The target was the [ribosomal protein bS18]-alanine N-acetyltransferase of Streptococcus.

Target sequence: MIEVEEYRGQEELAPALYEILADVYTTSPWTVEQMERDLVQPETVYYLAKQGGDILGFLAVQQLADELEILQIAVKKDAQGQGIAGSLLDCIKSFAGSVFLEVRASNQRAKGLYERYGFEEIGRRKGYYHGPVEDAIVMKREKDER

Starting minibinder sequence: MTMLETVLDEIAEQYGLSEEQKEALREQMEKDKEEFEALDEAAESGEDYERVFSVGFAIGLHAIHRMLRAQ

The predicted pose of the binder on its target:
């Protein structure tokens, strides 16, 4: 059974999360040291997807007032295709404010997932990604007006 | 007023940034100056201002993240 939980600072997590990024990307977007700094920022929240004590994926978000940005969402390659990314996104489903993210323009699977979670494409950042160079699609989930 | 300045003012107001924090954020946003200039051109050419601003705002949020990690 895959369970999702919020990180509460109970263990040194940065090396484990770095390994997931290194597994998913050819070049990790963050170093271990950057992960360590981000994990202690008061505006940042991490959610972990676990199975039997193993961390299979995580979601990192930055909350500033009524806005939230997805900084990273990553699932180990051998755990992909099991709905884990969706379970991580469920953690922020009830957030009433606006949510922003970027995704590689070529990543149709992720874009489709985000659209199912209420995100819409609002623009592009040309050449935002590297290894290879690629545009980012900027997506926004509007705030809940209720 | 430029998109960079508009976004900077909005973020500073919404999040209660001190003047020191606002200047630090400006410094980070200047690293994306060409993107903000492209957004200025898009707005001047008649693209939907709300969409253009939303993209600029997203760029500003990334700059906050860089600012916090640089400290």
């Amino acid at each position: 059974m895959i369970e999702v939980e919020e990180y509460r600072g109970q263990e040194e997590l940065a090396p484990a999360l770095y390994e997931i990024l290194a597994d998913v990307y050819t070049t990790s977007p963050w170093t271990v040291e950057q992960m360590e700094r981000d994990l202690v920022q008061p505006e940042t929240v991490y959610y972990l997807a676990k199975q039997g004590g193993d961390i299979l994926g995580f979601l990192a978000v930055q909350q500033l007032a009524d806005e939230l940005e997805i900084l990273q969402i990553a699932v180990k390659k051998d755990a992909q295709g099991q709905g884990i990314a969706g379970s991580l996104l469920d953690c922020i489903k009830s957030f009433a404010g606006s949510v922003f993210l970027e995704v590689r323009a070529s990543n149709q699977r992720a874009k489709g997932l985000y659209e199912r979670y209420g995100f819409e494409e609002i623009g592009r950042r040309k050449g935002y990604y590297h290894g290879p160079v690629e545009d980012a699609i900027v997506m926004k989930r509007e705030k809940d007006e209720r | 007023m430029t998109m960079l300045e508009t976004v900077l003012d909005e973020i500073a107001e919404q999040y209660g940034l001190s003047e020191e924090q606002k200047e630090a954020l400006r410094e980070q946003m200047e690293k994306d100056k060409e993107e903000f200039e492209a957004l200025d051109e898009a707005a001047e050419s008649g693209e939907d201002y709300e969409r253009v601003f939303s993209v600029g705002f997203a760029i500003g949020l990334h700059a906050i993240h860089r600012m916090l990690r640089a400290q």

All structures, and every judgment of whether a change strengthened, weakened or preserved binding, were computed rather than measured.

## Variant 1: Gln14His

Upon the change Gln14His, the complex was predicted to form about as readily as with the starting design, which remained the template. In binder helix 1, Gln14 had only grazed target Ala65 and Glu67. The histidine ring settled against Ala65, a small contact that apparently added little.

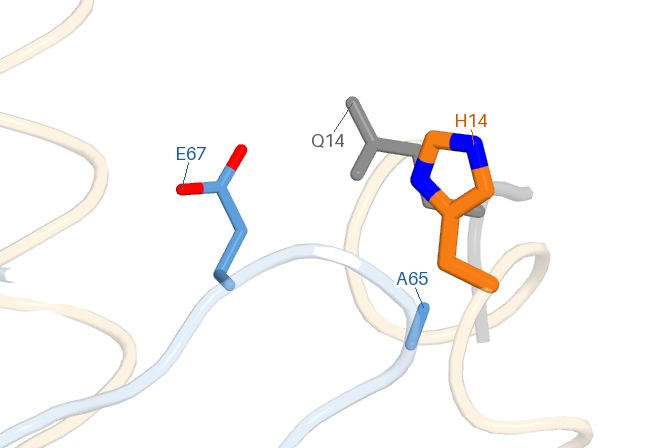
Gln14His near target Ala65 and Glu67, with the old side chain gray, the new one orange and target residues blue. Only one of the repeated predictions is pictured each time, with dashes for its possible hydrogen bonds; the text counts only contacts that most of the models share.

## Variant 2: Gln14Lys and Arg69Leu

With Gln14Lys and Arg69Leu, predicted binding improved over the template. Lys14 formed salt bridges with target Asp66 and Glu67, which a neutral glutamine could not do. In helix 3, Leu69 kept the backbone hydrogen bond to target Arg37 and traded the arginine's contact with target Trp30 for packing against Arg37 and Asp38. Binder Leu61 also gained a backbone hydrogen bond to target Gln62. Neither change could be credited alone, and both entered the template.

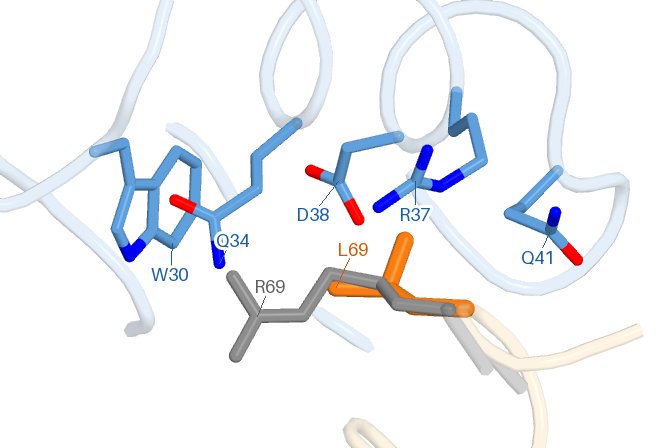
Arg69Leu among target Trp30, Gln34, Arg37, Asp38 and Gln41.

## Variant 3: Asp32Ala

For this binder, Asp32Ala was computed to be binding-neutral. Alanine removed a salt bridge from helix 2 to target Arg125, and binder His62 lost contact with target Glu102. The bridge seemed dispensable, perhaps because binder Glu35 also paired with that arginine. The template kept Asp32.

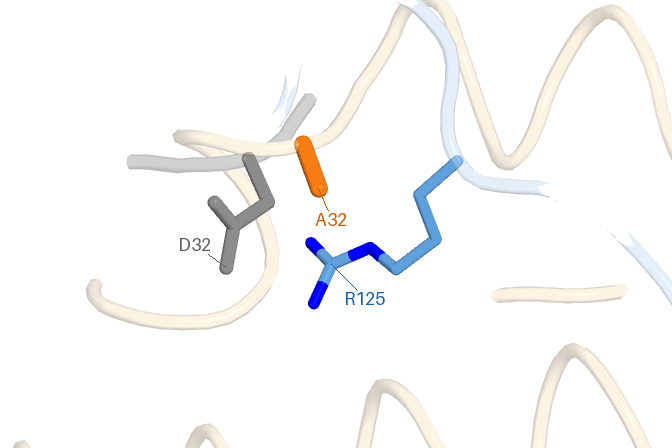
Asp32Ala beside target Arg125.

## Variant 4: Phe57Ile

Taken on its own, Phe57Ile appeared neutral for modelled binding and was not retained. Phe57, in helix 3, had rested against target Glu67 and Phe100. The smaller isoleucine reached only Phe100, which evidently sufficed in this template.

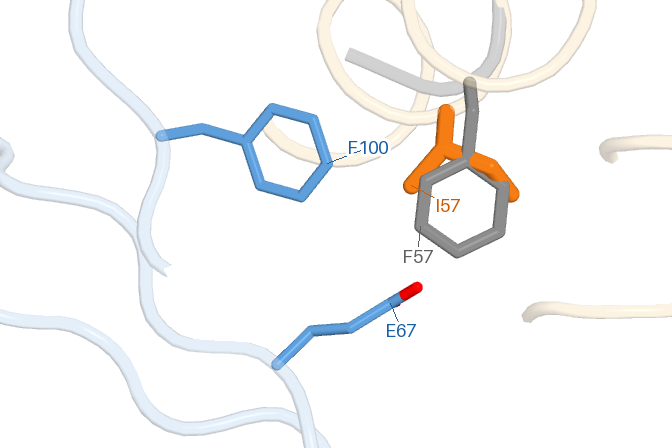
Phe57Ile with target Glu67 and Phe100.

## Variant 5: Asp32Asn

Carrying Asp32Asn, the binder was expected to attach about as firmly as the template, which stayed unchanged. Asparagine preserved the shape of aspartate without its charge, and the salt bridge to target Arg125 faded to a marginal contact. The result agreed with that for alanine.

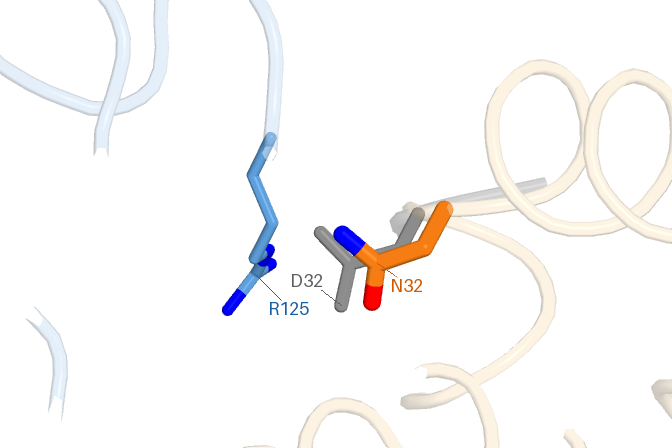
Asp32Asn next to target Arg125.

## Variant 6: Leu68Lys

After Leu68Lys, the complex was predicted to form as readily as before. Near the end of helix 3, Leu68 had packed against target Glu43. Lysine formed a salt bridge with that glutamate and touched target Gln41, while binder His62 lost contact with target Glu102. Exposed charge pairs often barely repay the cost of displacing water, which may have applied here. Leu68 stayed.

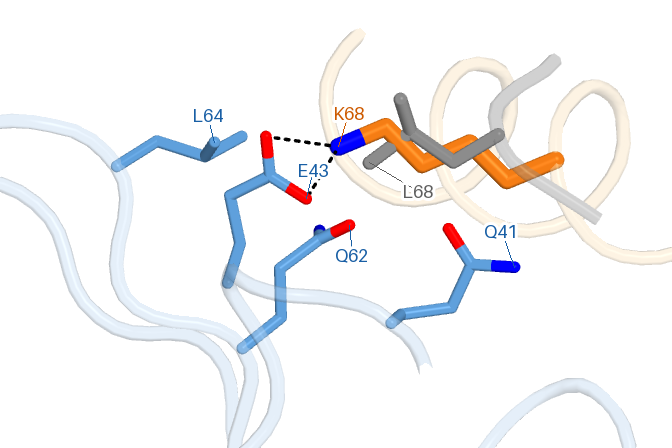
Leu68Lys among target Gln41, Glu43, Gln62 and Leu64.

## Variant 7: Leu61Ala

With Leu61Ala, computed binding deteriorated relative to the template. From the middle of helix 3, Leu61 had packed against target Phe100 and made a backbone hydrogen bond to target Gln62. Alanine lost both and merely brushed target Gln62 and Glu69. The position appeared to need hydrophobic bulk, and the change was dropped.

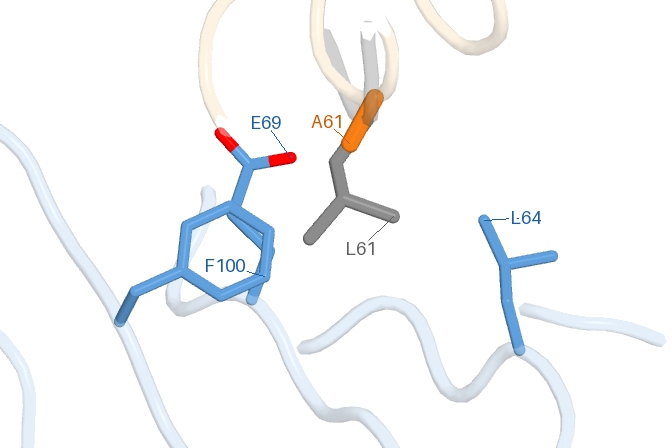
Leu61Ala with target Leu64, Glu69 and Phe100.

## Variant 8: Phe57Lys

In this binder, Phe57Lys neither helped nor hindered predicted binding. The long lysine chain maintained contact with target Glu67 and Phe100 and added a salt bridge to Glu67, although the binder shifted on the target. The new charge pair may simply have offset the loss of the ring. The template was unchanged.

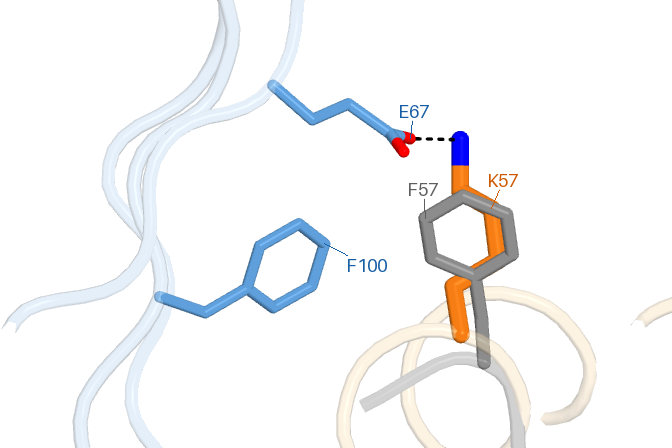
Phe57Lys beside target Glu67 and Phe100.

## Variant 9: Lys14Gln and His65Lys

Taken together, Lys14Gln and His65Lys strongly disfavored modelled binding and were discarded. The binder could no longer be placed reliably, so its new contacts were unknown. In the template, Lys14 had paired with target Asp66 and Glu67, while His65, in helix 3, had nestled against target Trp30, Gln62 and Leu71 and hydrogen-bonded to Asp38. Since the starting design had docked with Gln14, loss of the histidine was the likelier cause, but it was not tested alone.

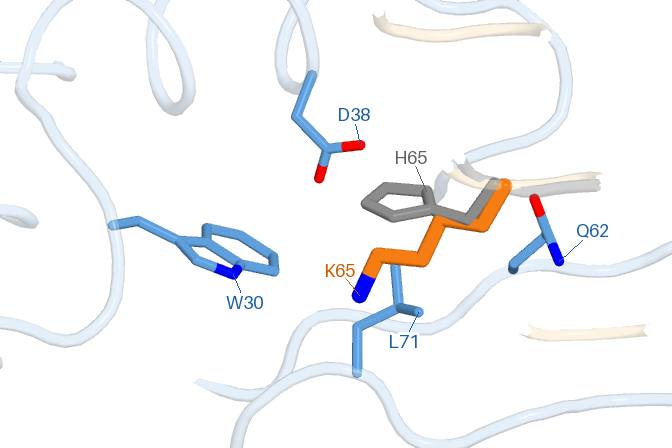
His65Lys laid onto the earlier design's pose, with target Trp30, Asp38, Gln62 and Leu71.

## Variant 10: Phe57His

Carrying Phe57His, the binder was predicted to hold the target with similar firmness. Histidine kept a flat ring against target Glu67 and Phe100, and both it and binder Tyr15 gained hydrogen bonds to Glu67. These may only have replaced bonds to water. Phe57 remained in the template.

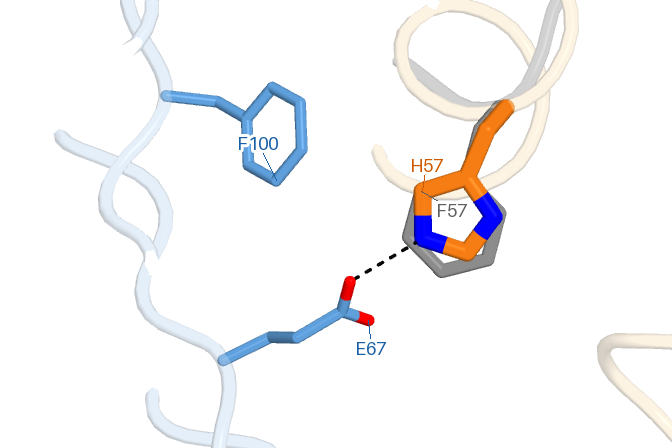
Phe57His near target Glu67 and Phe100.

## Variant 11: Leu61Phe

Upon the change Leu61Phe, the complex was computed to form more readily. Whereas leucine had leaned on target Phe100, phenylalanine spread across the target's strand residues Gln62, Leu64, Glu67, Leu68 and Glu69. Binder His65 gained packing against target Asp38 and a backbone hydrogen bond to Gln62. The broad ring contact probably outweighed the hydrogen bonds lost from binder Tyr15 and His62 to target Leu64 and Glu102, respectively. This variant became the template.

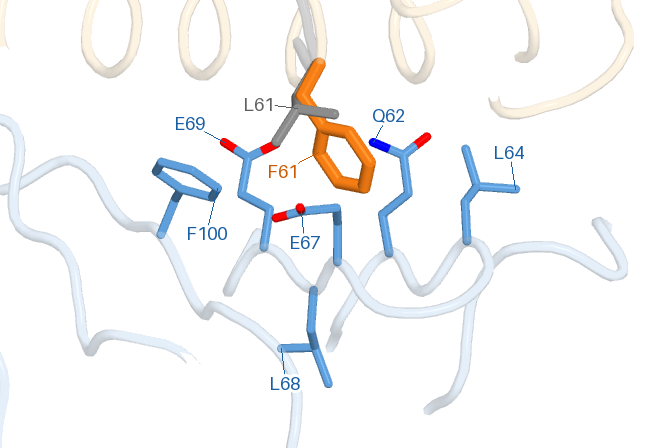
Leu61Phe among target Gln62, Leu64, Glu67, Leu68, Glu69 and Phe100.

## Variant 12: Ser54Leu and Ile64Leu

With Ser54Leu and Ile64Leu, both in helix 3, predicted binding fell below that of the template. Leu54, like serine, only skimmed target Phe100, Ile122 and Lys140. At binder position 64, leucine kept contact with target Leu64 but lost target Gln62, and binder His65 stopped packing against target Asp38. The thinner packing may explain the decline, though the two changes were not separated. Neither was kept.

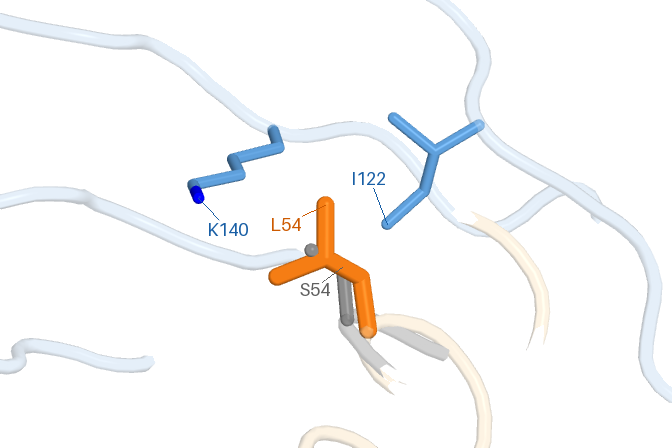
Ser54Leu near target Ile122 and Lys140.

## Variant 13: Phe57Ile

For the binder now containing Phe61, Phe57Ile greatly hindered predicted binding and was rejected. Isoleucine again kept target Phe100 and lost Glu67. This time, binder Phe61 also exchanged its packing against target Gln62 for contact with Phe100, and binder His65 lost its backbone hydrogen bond to Gln62. The same change had been neutral beside Leu61, suggesting that Phe57 helped to position the Phe61 ring. Tolerance in one template thus did not transfer to the next.

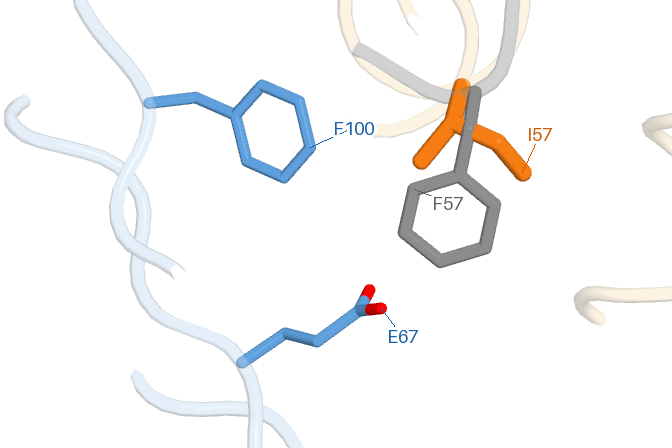
Phe57Ile alongside target Glu67 and Phe100.

## Variant 14: Glu35Asp

On its own, Glu35Asp appeared to favor modelled binding and was carried forward. Both acids, on helix 2, packed against target Arg125 and formed a salt bridge with it. With the shorter one, binder Arg66 no longer lay close to Arg125, while binder His62 lost a hydrogen bond to target Tyr128. Reduced repulsion between the arginines was a plausible source of the gain.

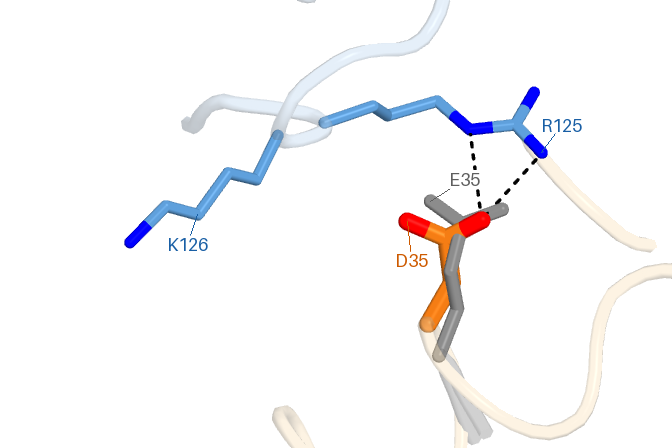
Glu35Asp with target Arg125 and Lys126.

## Variant 15: Ile64Phe

Bearing Ile64Phe, the binder was expected to attach about equally firmly. The ring retained contact with target Leu64 but not Gln62, to which binder His65 also lost its backbone hydrogen bond. New hydrogen bonds from binder Ser54 to target Lys140 and from binder His62 to target Tyr128 may have compensated. The template kept Ile64.

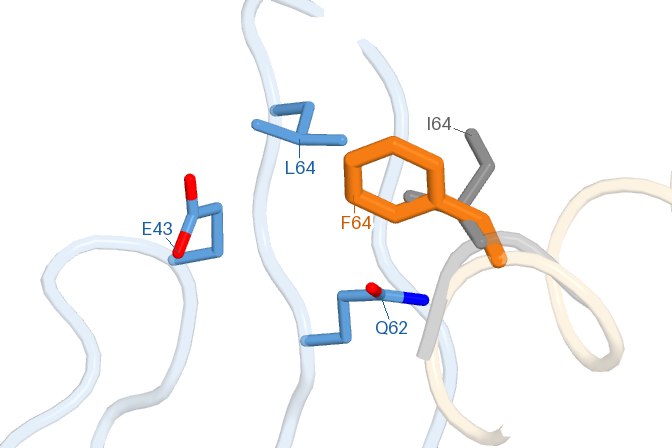
Ile64Phe near target Glu43, Gln62 and Leu64.

## Variant 16: Asp35Ala and Gln71Glu

After Asp35Ala and Gln71Glu, the complex was predicted to form less readily. Alanine gave up both the salt bridge and the packing with target Arg125. At the binder's C terminus, where glutamine had made no lasting contact, Glu71 scarcely reached target Arg37. The lost bridge seemed the more probable cause, although this was not isolated. Both changes were dropped.

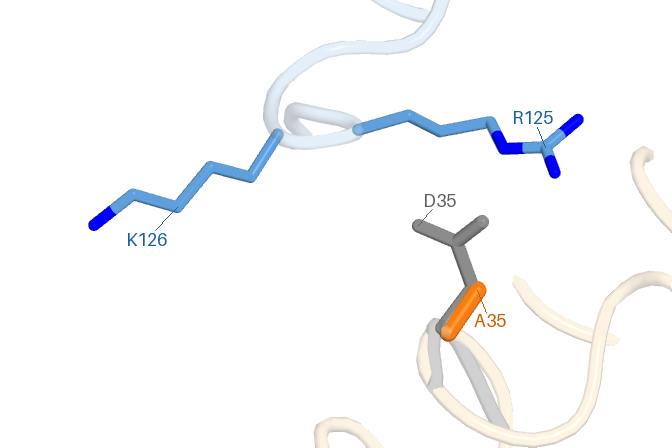
Asp35Ala beside target Arg125 and Lys126.

## Variant 17: Ile59Gln

With Ile59Gln, computed binding worsened, and the template stood. Both side chains reached from helix 3 to target Arg125, but in the variant binder Asp35 no longer packed against that arginine. A flexible, polar glutamine may have supported the arginine's aliphatic stem less well than isoleucine.

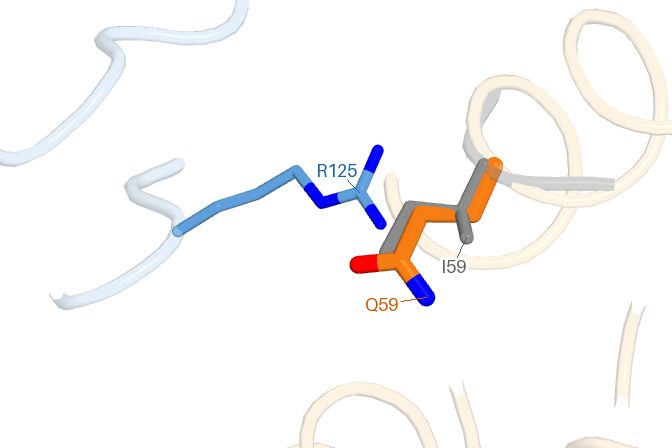
Ile59Gln next to target Arg125.

## Variant 18: Asp32Arg

For this binder, Asp32Arg hindered predicted binding and was not adopted. The salt bridge to target Arg125 gave way to two neighboring positive charges. Binder Asp35 also lost its packing against Arg125, as did binder Arg51 against target Ile122. Since neutral residues had been tolerated here in an earlier template, repulsion seemed a better explanation than the missing bridge.

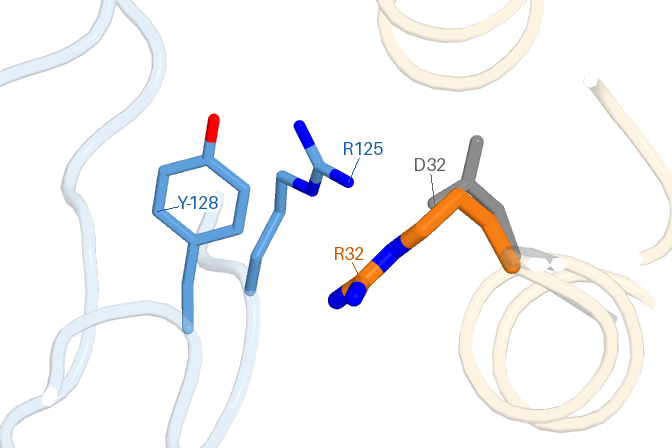
Asp32Arg with target Arg125 and Tyr128.

## Variant 19: Ser54Tyr and Ile59Tyr

In combination, Ser54Tyr and Ile59Tyr sharply disfavored modelled binding, and neither was kept. Tyr54 made only the faint contacts that serine had, and Tyr59 lay against target Arg125 as isoleucine had. Binder His62 gained contacts, but binder Arg66 again approached the like-charged Arg125, and binder Arg51 and Leu69 lost packing against target Ile122 and Arg37, respectively. One or both bulky rings may have disturbed the seating of helix 3.

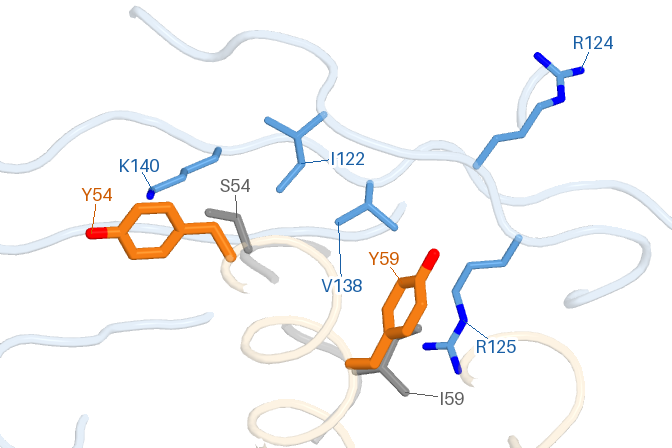
Ser54Tyr and Ile59Tyr among target Ile122, Arg124, Arg125, Val138 and Lys140.

## The final design

The best design was variant 14, which combined Gln14Lys, Glu35Asp, Leu61Phe and Arg69Leu. It was predicted to bind far better than the starting design, through a confidently modelled interface.

Final sequence: MTMLETVLDEIAEKYGLSEEQKEALREQMEKDKEDFEALDEAAESGEDYERVFSVGFAIGFHAIHRMLLAQ

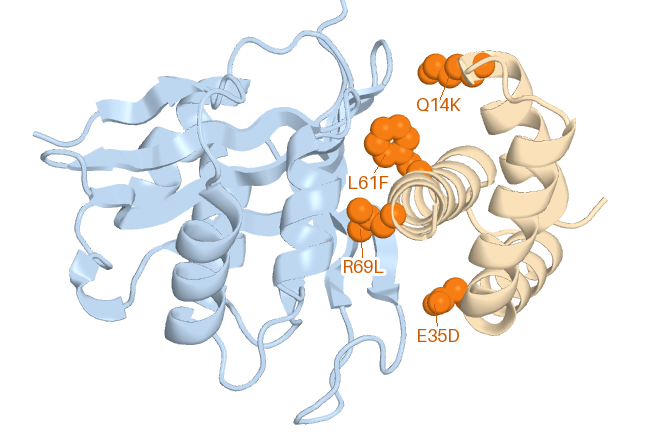
The whole final complex, with the target pale blue, the binder pale orange and side chains that differ from the start as orange spheres.

The predictions favored an interface carried by binder helix 3. Position 61 did best with a large aromatic side chain across target Gln62 to Glu69: phenylalanine surpassed leucine, which surpassed alanine. With Phe61 present, Phe57 was much preferred to isoleucine against target Glu67 and Phe100. The favored helix also set His65 against target Trp30 and Asp38, a compact hydrophobic Ile59 against target Arg125, and Arg51 and Val55 against target Ile122.

Around this helix, the predictions favored complementary charge. Target Arg125 was best met by a short acid at binder position 35, whereas position 32 tolerated an acidic or neutral residue. Binder Lys14, facing target Asp66 and Glu67, was favored jointly with Leu69 against target Arg37 and Asp38. The predictions argued against a positive charge at binder position 32, a small residue at 61 and glutamine at 59. On the less direct evidence of paired changes, they also discouraged replacing binder His65, removing the acid at 35 and adding bulk at 54 and 59.